Substitutions in a nanobody against a Rhizobiaceae monooxygenase

The target is antibiotic biosynthesis monooxygenase from Rhizobiaceae.

Target sequence: MPHSSALPGNFHLADRPTVFRIDRFTCPRIHWPAFSEKLAFIDEELQQHPDCLLTRVAMTERDDLVYVVTLAEWISRDALLSAKREMAAAYADKGFDPQAFMAERGITGEFATFDTIGF

Starting nanobody, numbered sequentially along the chain: QVQLQESGGGLVQPGGSLRLSCAASGRTFSIYASSWFRQAPGKEREFVAVANWAGGKTFYADSVQGRFTVSRDDAKNTVYLQMNSLKPEDTAVYYCAILVEFDDGIKKYYWGQGTQVTVSS

Structure prediction before any mutation:
Amino acid sequence: MPHSSALPGNFHLADRPTVFRIDRFTCPRIHWPAFSEKLAFIDEELQQHPDCLLTRVAMTERDDLVYVVTLAEWISRDALLSAKREMAAAYADKGFDPQAFMAERGITGEFATFDTIGF
Amino acid sequence: QVQLQESGGGLVQPGGSLRLSCAASGRTFSIYASSWFRQAPGKEREFVAVANWAGGKTFYADSVQGRFTVSRDDAKNTVYLQMNSLKPEDTAVYYCAILVEFDDGIKKYYWGQGTQVTVSS
């Protein structure tokens, strides 16, 4: 139902909402070059992924730390879960451990998935 | 919310051993990954060890490789750092950091308050 301040026009809501994966990192400034390279690689892969509708990486700096937010919108929760399994398998095959990479550089984070709300 | 309590620090002679503990309590969760860091006076915090419990892999800084071991006790929600063959260079405040996964799928890092380890020559 429209609000008392409803915008003009129609809103067409999908039957199944998309999901957002939002990660927040704290990275020591001295390790930002190496971290940014990993983020850029992942961002490029997400831009090529047919189920990823949007990807953005944003940052701010304070003192000796870089704060990063990554945001990706996926067509569904199942699509996101499938992509996570694909990425984890590729990492394992190459011997890459993201937790070790982050820990060795003092990078920590928070990782969460949100259902997109339709109006 | 998750709270971390570190313990096991103290004063030890060179060549001695200490076992640090990091106990996690709070709402329902599992431990996804555990890390240890240390900071000596006037120096930057440095990586010591990390365990990725989902994959069972553990990595150590070169300076502690072969002397330190990370382990956990799932029943107690506690992770450990066994430190053997301690050297004066290991003197620092040691911090645990745990990546916790909650039952709703959110994962978040929590930090302990630090515990002092002093290796006197």

Structures and effects alike are computed, not measured, with each effect coming from a comparison of predicted interfaces.

Q: What does K57T/K107P/K108G do? The binder's Lys57 in CDR2 grazes target Asp97. In CDR3, Lys107 shares a backbone hydrogen bond with target Phe111, and Lys108 rests against target Glu110.

A: Predicted binding is reduced, and no reliable pose emerges. Proline lacks a backbone NH and may disrupt the pairing with Phe111, but the three effects cannot be separated.

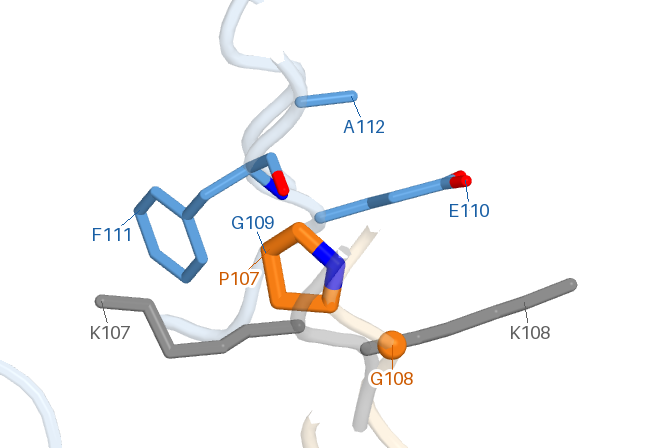
K107P/K108G overlaid on the earlier pose, with old side chains gray, new ones orange and target residues, including Glu110 and Phe111, blue. Each close-up shows one of several predicted models, with close polar atoms joined by dashes; only those that persist from model to model count as bonds in the text.

Q: How does F59L/Y109H affect the starting design? Phe59 in CDR2 contacts target Asp97 and Ala100. Tyr109 in CDR3 lies against target Thr108 and Gly109, hydrogen bonding to target Gln99 and the Gly109 backbone.

A: Predicted binding is improved, making this the running best. Leu59 only brushes target Ala100 and Glu104, and binder Asn52 loses its bond to Asp97. His109 gives up Gln99 but adds a hydrogen bond to the Gly109 backbone. Histidine may suit this strand edge, though neither substitution is tested alone.

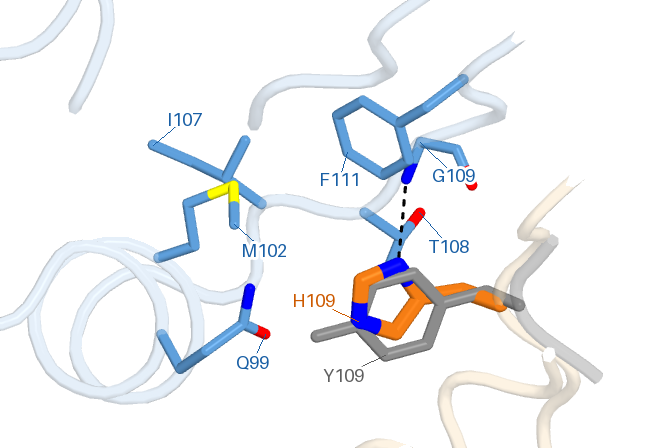
Y109H with target Gln99, Thr108 and Gly109.

Q: Binder Lys107 lies against target Phe111, close to the target's positively charged Arg21 and Lys84. What follows from K107Y?

A: Computed binding goes down sharply, and the nanobody cannot be placed reliably. Removing the like charge is not enough; the rigid ring may fit poorly where a flexible chain sat.

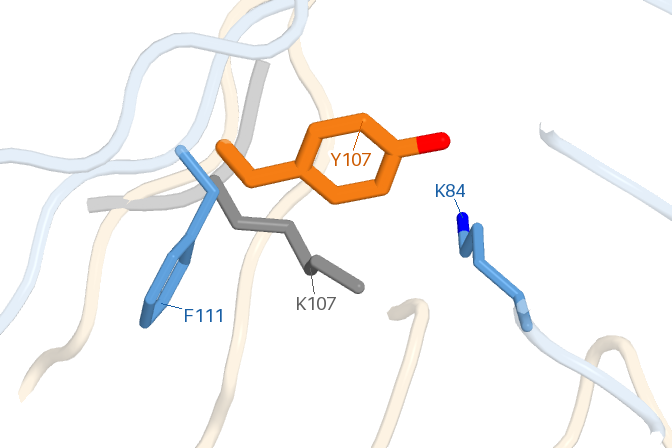
K107Y with target Lys84 and Phe111.

Q: What about Y32T in CDR1, where Tyr32 lightly touches target Gln99?

A: The predicted effect is strongly negative. Thr32 makes no lasting target contact, perhaps because it is too short, though losing so light a touch hardly explains the size of the drop.

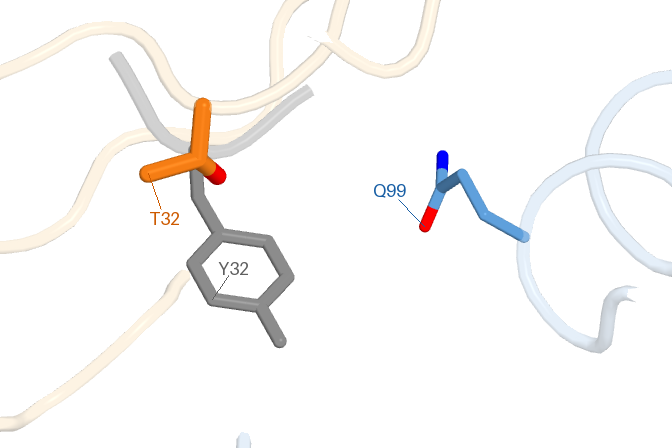
Y32T with target Gln99.

Q: What happens with A33S/G55T/L59F? Ala33 in CDR1 contacts target Gln99. In CDR2, Gly55 has no steady partner and Leu59 grazes target Ala100 and Glu104.

A: Predicted affinity rises greatly, and all three substitutions join the running best. Ser33 hydrogen bonds to Gln99, Thr55 brushes target Asp97, and the restored Phe59 covers Asp97 and Ala100. Binder Asn52 regains its bond to Asp97, while Tyr32 settles against Gln99. Better polar pairing and packing around this patch probably contribute, but no single substitution can take the credit.

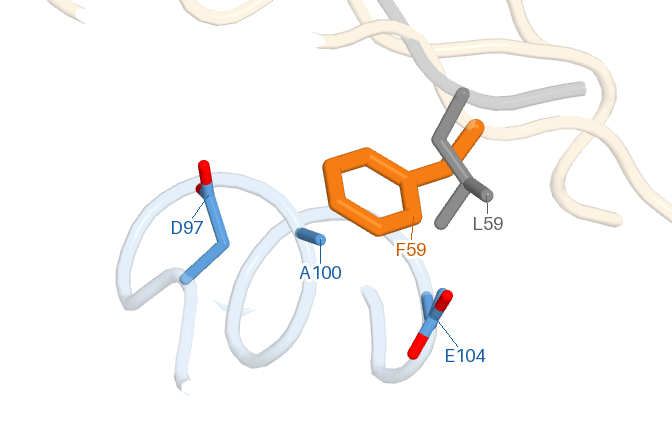
L59F with target Asp97, Ala100 and Glu104.

Q: In CDR3, Lys108 lies alongside target Glu110. How does K108N fare?

A: It is predicted to be deleterious. Asn108 still touches Glu110, so the contacts offer no clear explanation. A long, positive side chain may better suit this acidic neighbor.

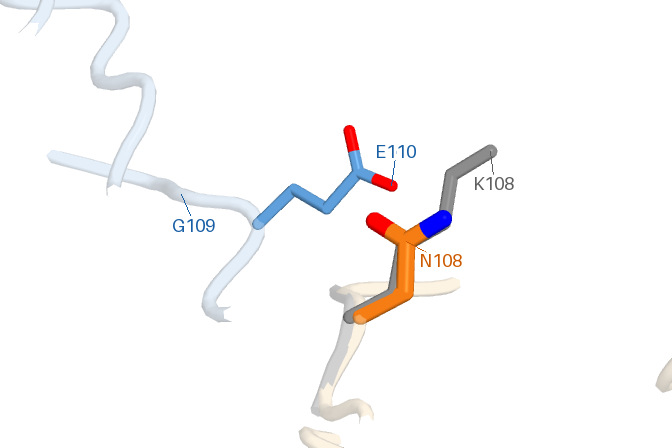
K108N with target Gly109 and Glu110.

Q: Leu99 in CDR3 sits against target Phe111. What is the effect of L99R?

A: Predicted affinity falls steeply, with no dependable pose. Arginine brings length and charge to a spot that seems to prefer compact, nonpolar packing.

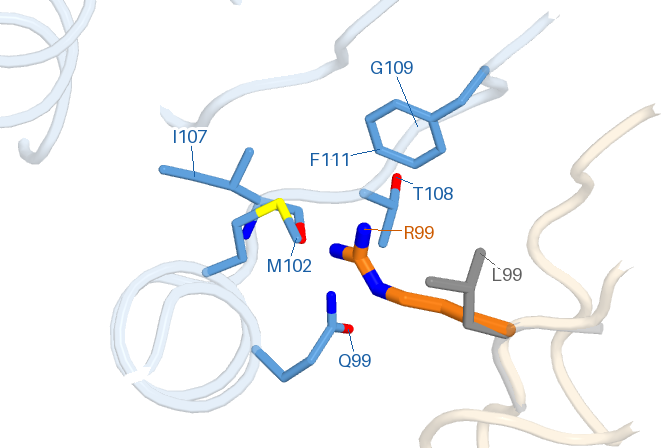
L99R overlaid on the earlier pose, with target Gln99, Met102 and Phe111.

Q: How does Y32K/N52D/I106V compare? On the binder, Tyr32 contacts target Gln99, Asn52 hydrogen bonds to target Asp97, and Ile106 touches target Ala112.

A: Predicted binding is greatly reduced, and the arrangement of the complex is uncertain. Asp52 replaces a hydrogen bond donor with a negative charge that could repel Asp97, although the other substitutions may also matter.

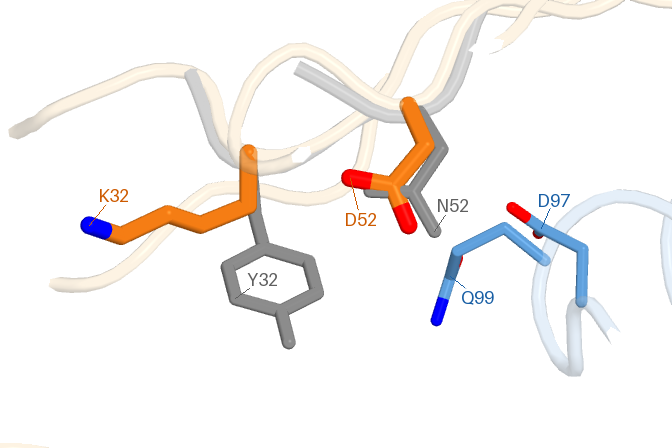
Y32K/N52D overlaid on the earlier pose, with target Asp97 and Gln99.

Q: And Y32I/N52R, which replaces the binder's ring against target Gln99 and its amide bonded to target Asp97?

A: Computed binding goes far down, leaving no trustworthy pose. Arginine complements Asp97 in charge but may be too long for the site, and losing Tyr32 could also account for the result.

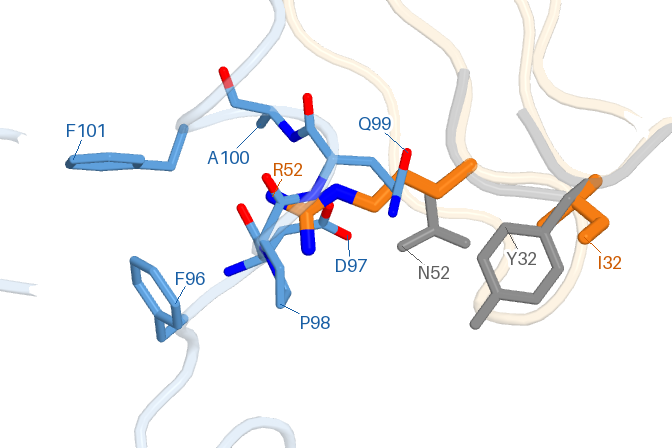
Y32I/N52R overlaid on the earlier pose, with target Asp97, Gln99 and Ala100.

Q: What does Y32S do, exchanging the binder's ring on target Gln99 for a small polar side chain?

A: This step is predicted to be strongly deleterious. Ser32 has no stable contact with the target, suggesting that a hydroxyl is of little use here without the reach of the ring.

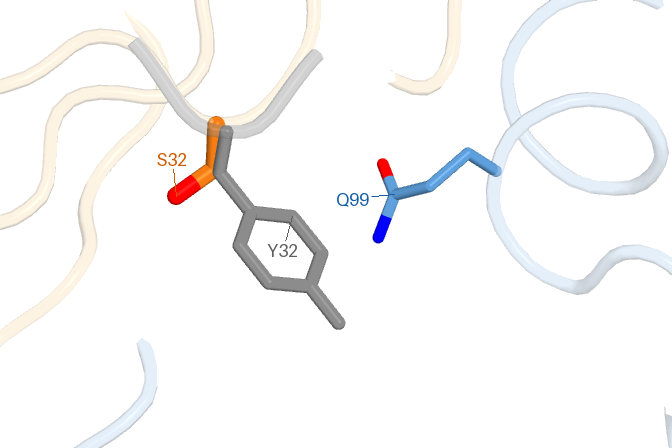
Y32S with target Gln99.

Q: What if that same tyrosine beside target Gln99 becomes proline, in Y32P?

A: Predicted affinity falls a long way. Pro32 also fails to keep contact with the target. The missing ring is the likely common cause, and proline may additionally constrain CDR1.

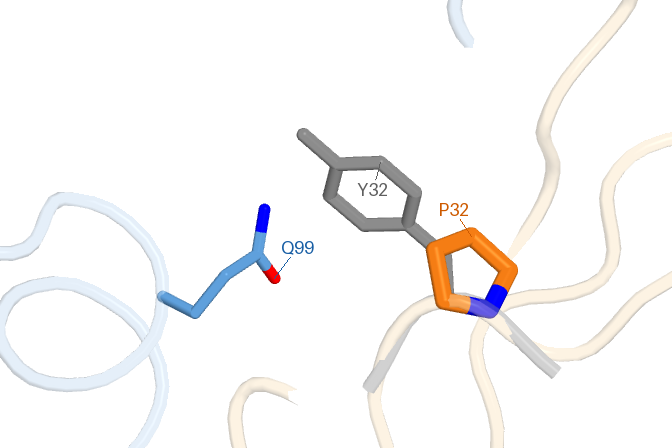
Y32P with target Gln99.

Q: What comes of N52D/L99F/H109Y? The binder's Asn52 bonds to target Asp97, Leu99 meets target Phe111, and His109 bonds to the backbone of target Gly109.

A: The predicted effect is large and negative, with no reliable placement. Repulsion at Asp97, crowding near Phe111 and loss of the histidine's hydrogen bond are all possible causes.

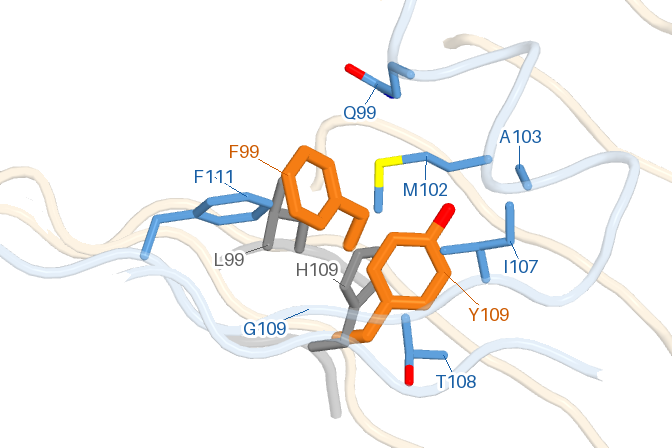
L99F/H109Y with target Thr108, Gly109 and Phe111.

Q: Ile106 in CDR3 rests on target Ala112. What does I106M bring?

A: Computed binding goes up, and the substitution is kept in the running best. Met106 lies against target Glu110 instead. Its flexible, unbranched chain may fit more easily along this strand.

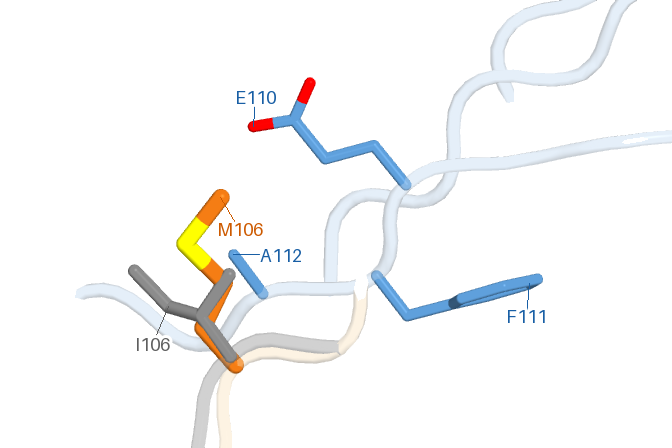
I106M with target Glu110, Phe111 and Ala112.

Q: How does Y32S/T55I/G105T turn out? In the running best, Tyr32 contacts target Gln99, Thr55 now hydrogen bonds to target Asp97, and Gly105 grazes target Phe111.

A: Predicted binding is reduced. Thr105 gains a backbone hydrogen bond with target Thr113, but Ser32 loses contact and Ile55, lacking a hydroxyl, only brushes Asp97. The losses appear to outweigh the extra strand pairing.

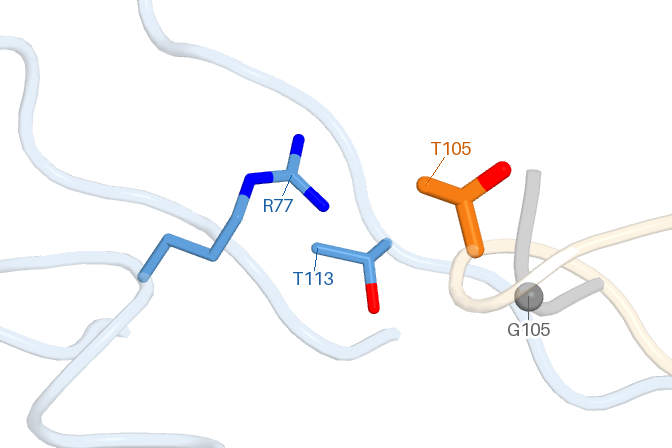
G105T with target Arg77 and Thr113.

Q: Binder Phe59 covers target Asp97 and Ala100, while binder His109 lies on target Thr108 and bonds to target Gly109. What about F59T/H109T?

A: Predicted affinity falls. Thr59 keeps only Ala100. Thr109 still hydrogen bonds to the Gly109 backbone but loses the backbone-to-backbone pairing and the Thr108 contact. The smaller side chains probably cover too little surface, though either could be responsible.

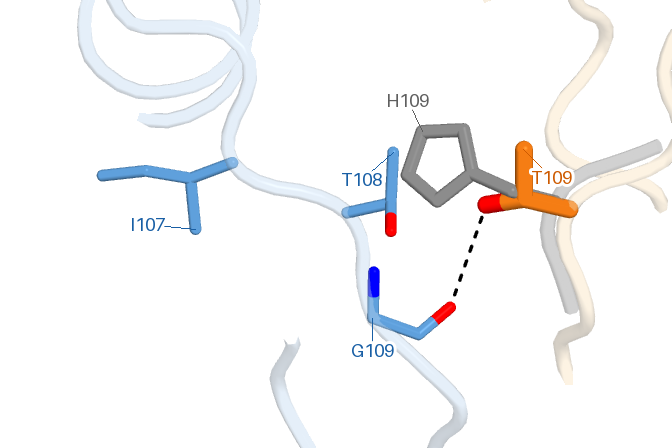
H109T with target Ile107, Thr108 and Gly109.

Q: What results from N52Y/K107M? Binder Asn52 bonds to target Asp97, and binder Lys107 pairs with target Phe111 near the target's Arg21 and Lys84.

A: The pair is predicted to be highly deleterious, and no convincing pose is found. Tyrosine may be too bulky to replace the amide, while methionine's own effect remains unknown.

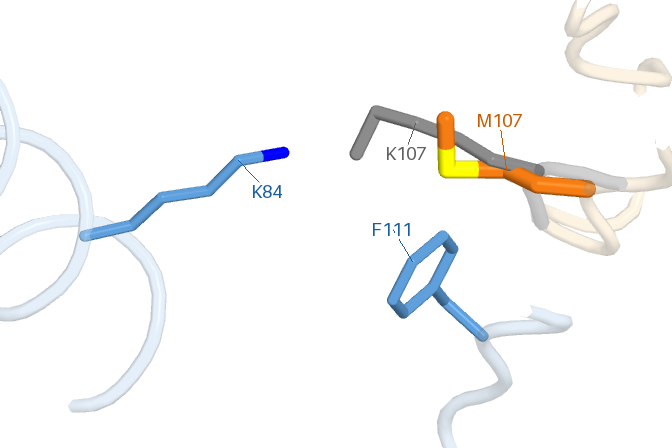
K107M with target Lys84 and Phe111.

Q: K107E reverses the charge of the binder lysine that lies on target Phe111, near target Arg21 and Lys84. What is the outcome?

A: Computed binding goes down. Yet Glu107 forms salt bridges with both Arg21 and Lys84 and keeps the packing and backbone bond with Phe111. These favorable-looking contacts do not explain the result.

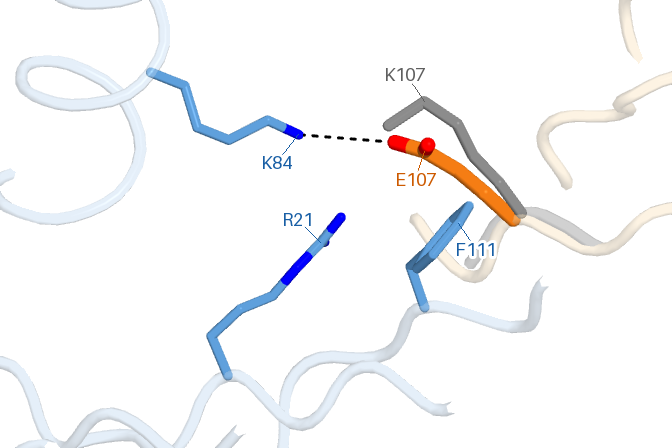
K107E with target Arg21, Lys84 and Phe111.

Q: What does L99F do alone, replacing the binder leucine against target Phe111?

A: Predicted binding is much reduced, and the pose becomes uncertain. Since phenylalanine is also hydrophobic, size and shape seem to matter at this position.

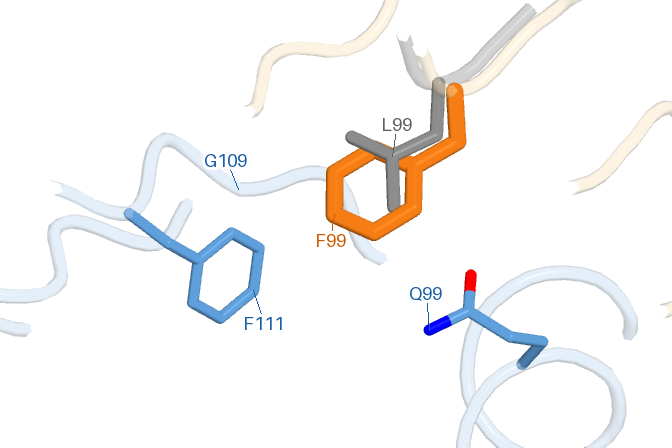
L99F with target Gln99, Gly109 and Phe111.

Q: How does S35T/N52D/L99N fare? The binder's Ser35 in CDR1 grazes target Ala103, Asn52 bonds to target Asp97, and Leu99 contacts target Phe111.

A: The predicted effect is strongly negative, with no dependable pose. An acid facing Asp97 and a polar amide facing Phe111 are plausible liabilities, but this step isolates none of the substitutions.

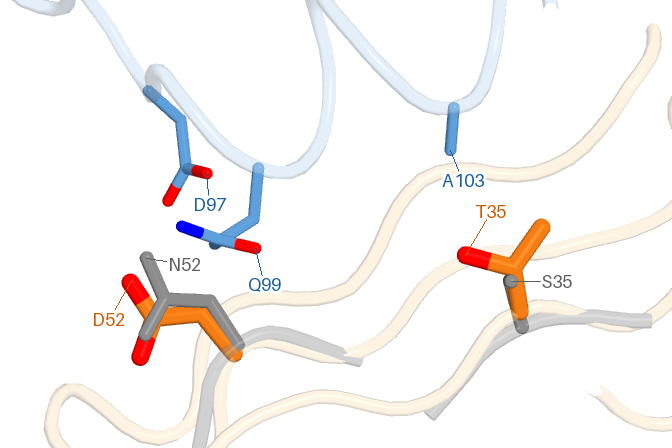
S35T/N52D overlaid on the earlier pose, with target Asp97, Gln99 and Ala103.

The best design overall carries A33S/G55T/I106M/Y109H. Its predicted binding is greatly improved over the start, and its interface is modelled with confidence.

Final sequence: QVQLQESGGGLVQPGGSLRLSCAASGRTFSIYSSSWFRQAPGKEREFVAVANWATGKTFYADSVQGRFTVSRDDAKNTVYLQMNSLKPEDTAVYYCAILVEFDDGMKKHYWGQGTQVTVSS

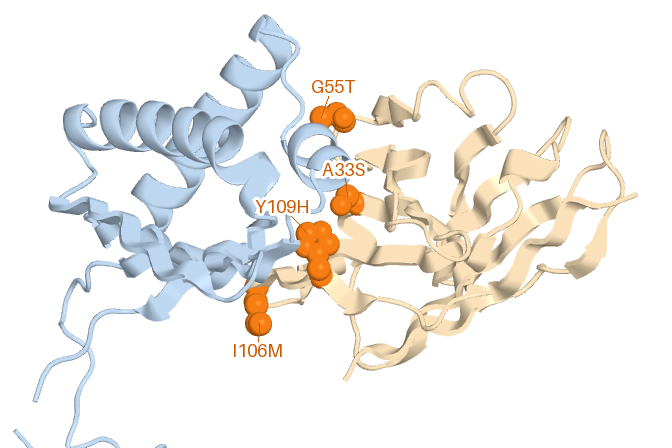
The final complex, with the target pale blue, the binder pale orange and side chains that differ from the start as orange spheres.

The predictions favor a binder that engages two patches. Around target Asp97 and Gln99, they favor small, neutral hydrogen bonding side chains on the binder (Ser33, Asn52 and Thr55), flanked by the rings of Tyr32 and Phe59. The binder's hydrophobic Phe37, Phe47 and Val50 cover the adjoining target helix at Ala100, Ala103 and Glu104.

Along the target strand from Thr108 to Phe111, they favor backbone pairing through binder Lys107 and His109, supported by compact, nonpolar Leu99 against target Phe111, long Met106 and Lys108 against target Glu110, and Trp111 against target Thr108.

Single substitutions argue against shrinking binder Tyr32, putting a ring or a long charged chain in place of Leu99, exchanging Lys108 for asparagine, or replacing Lys107 with tyrosine or glutamate, despite the nearby positive charges. The predictions also favor keeping Asn52, although its replacements appear only alongside other substitutions.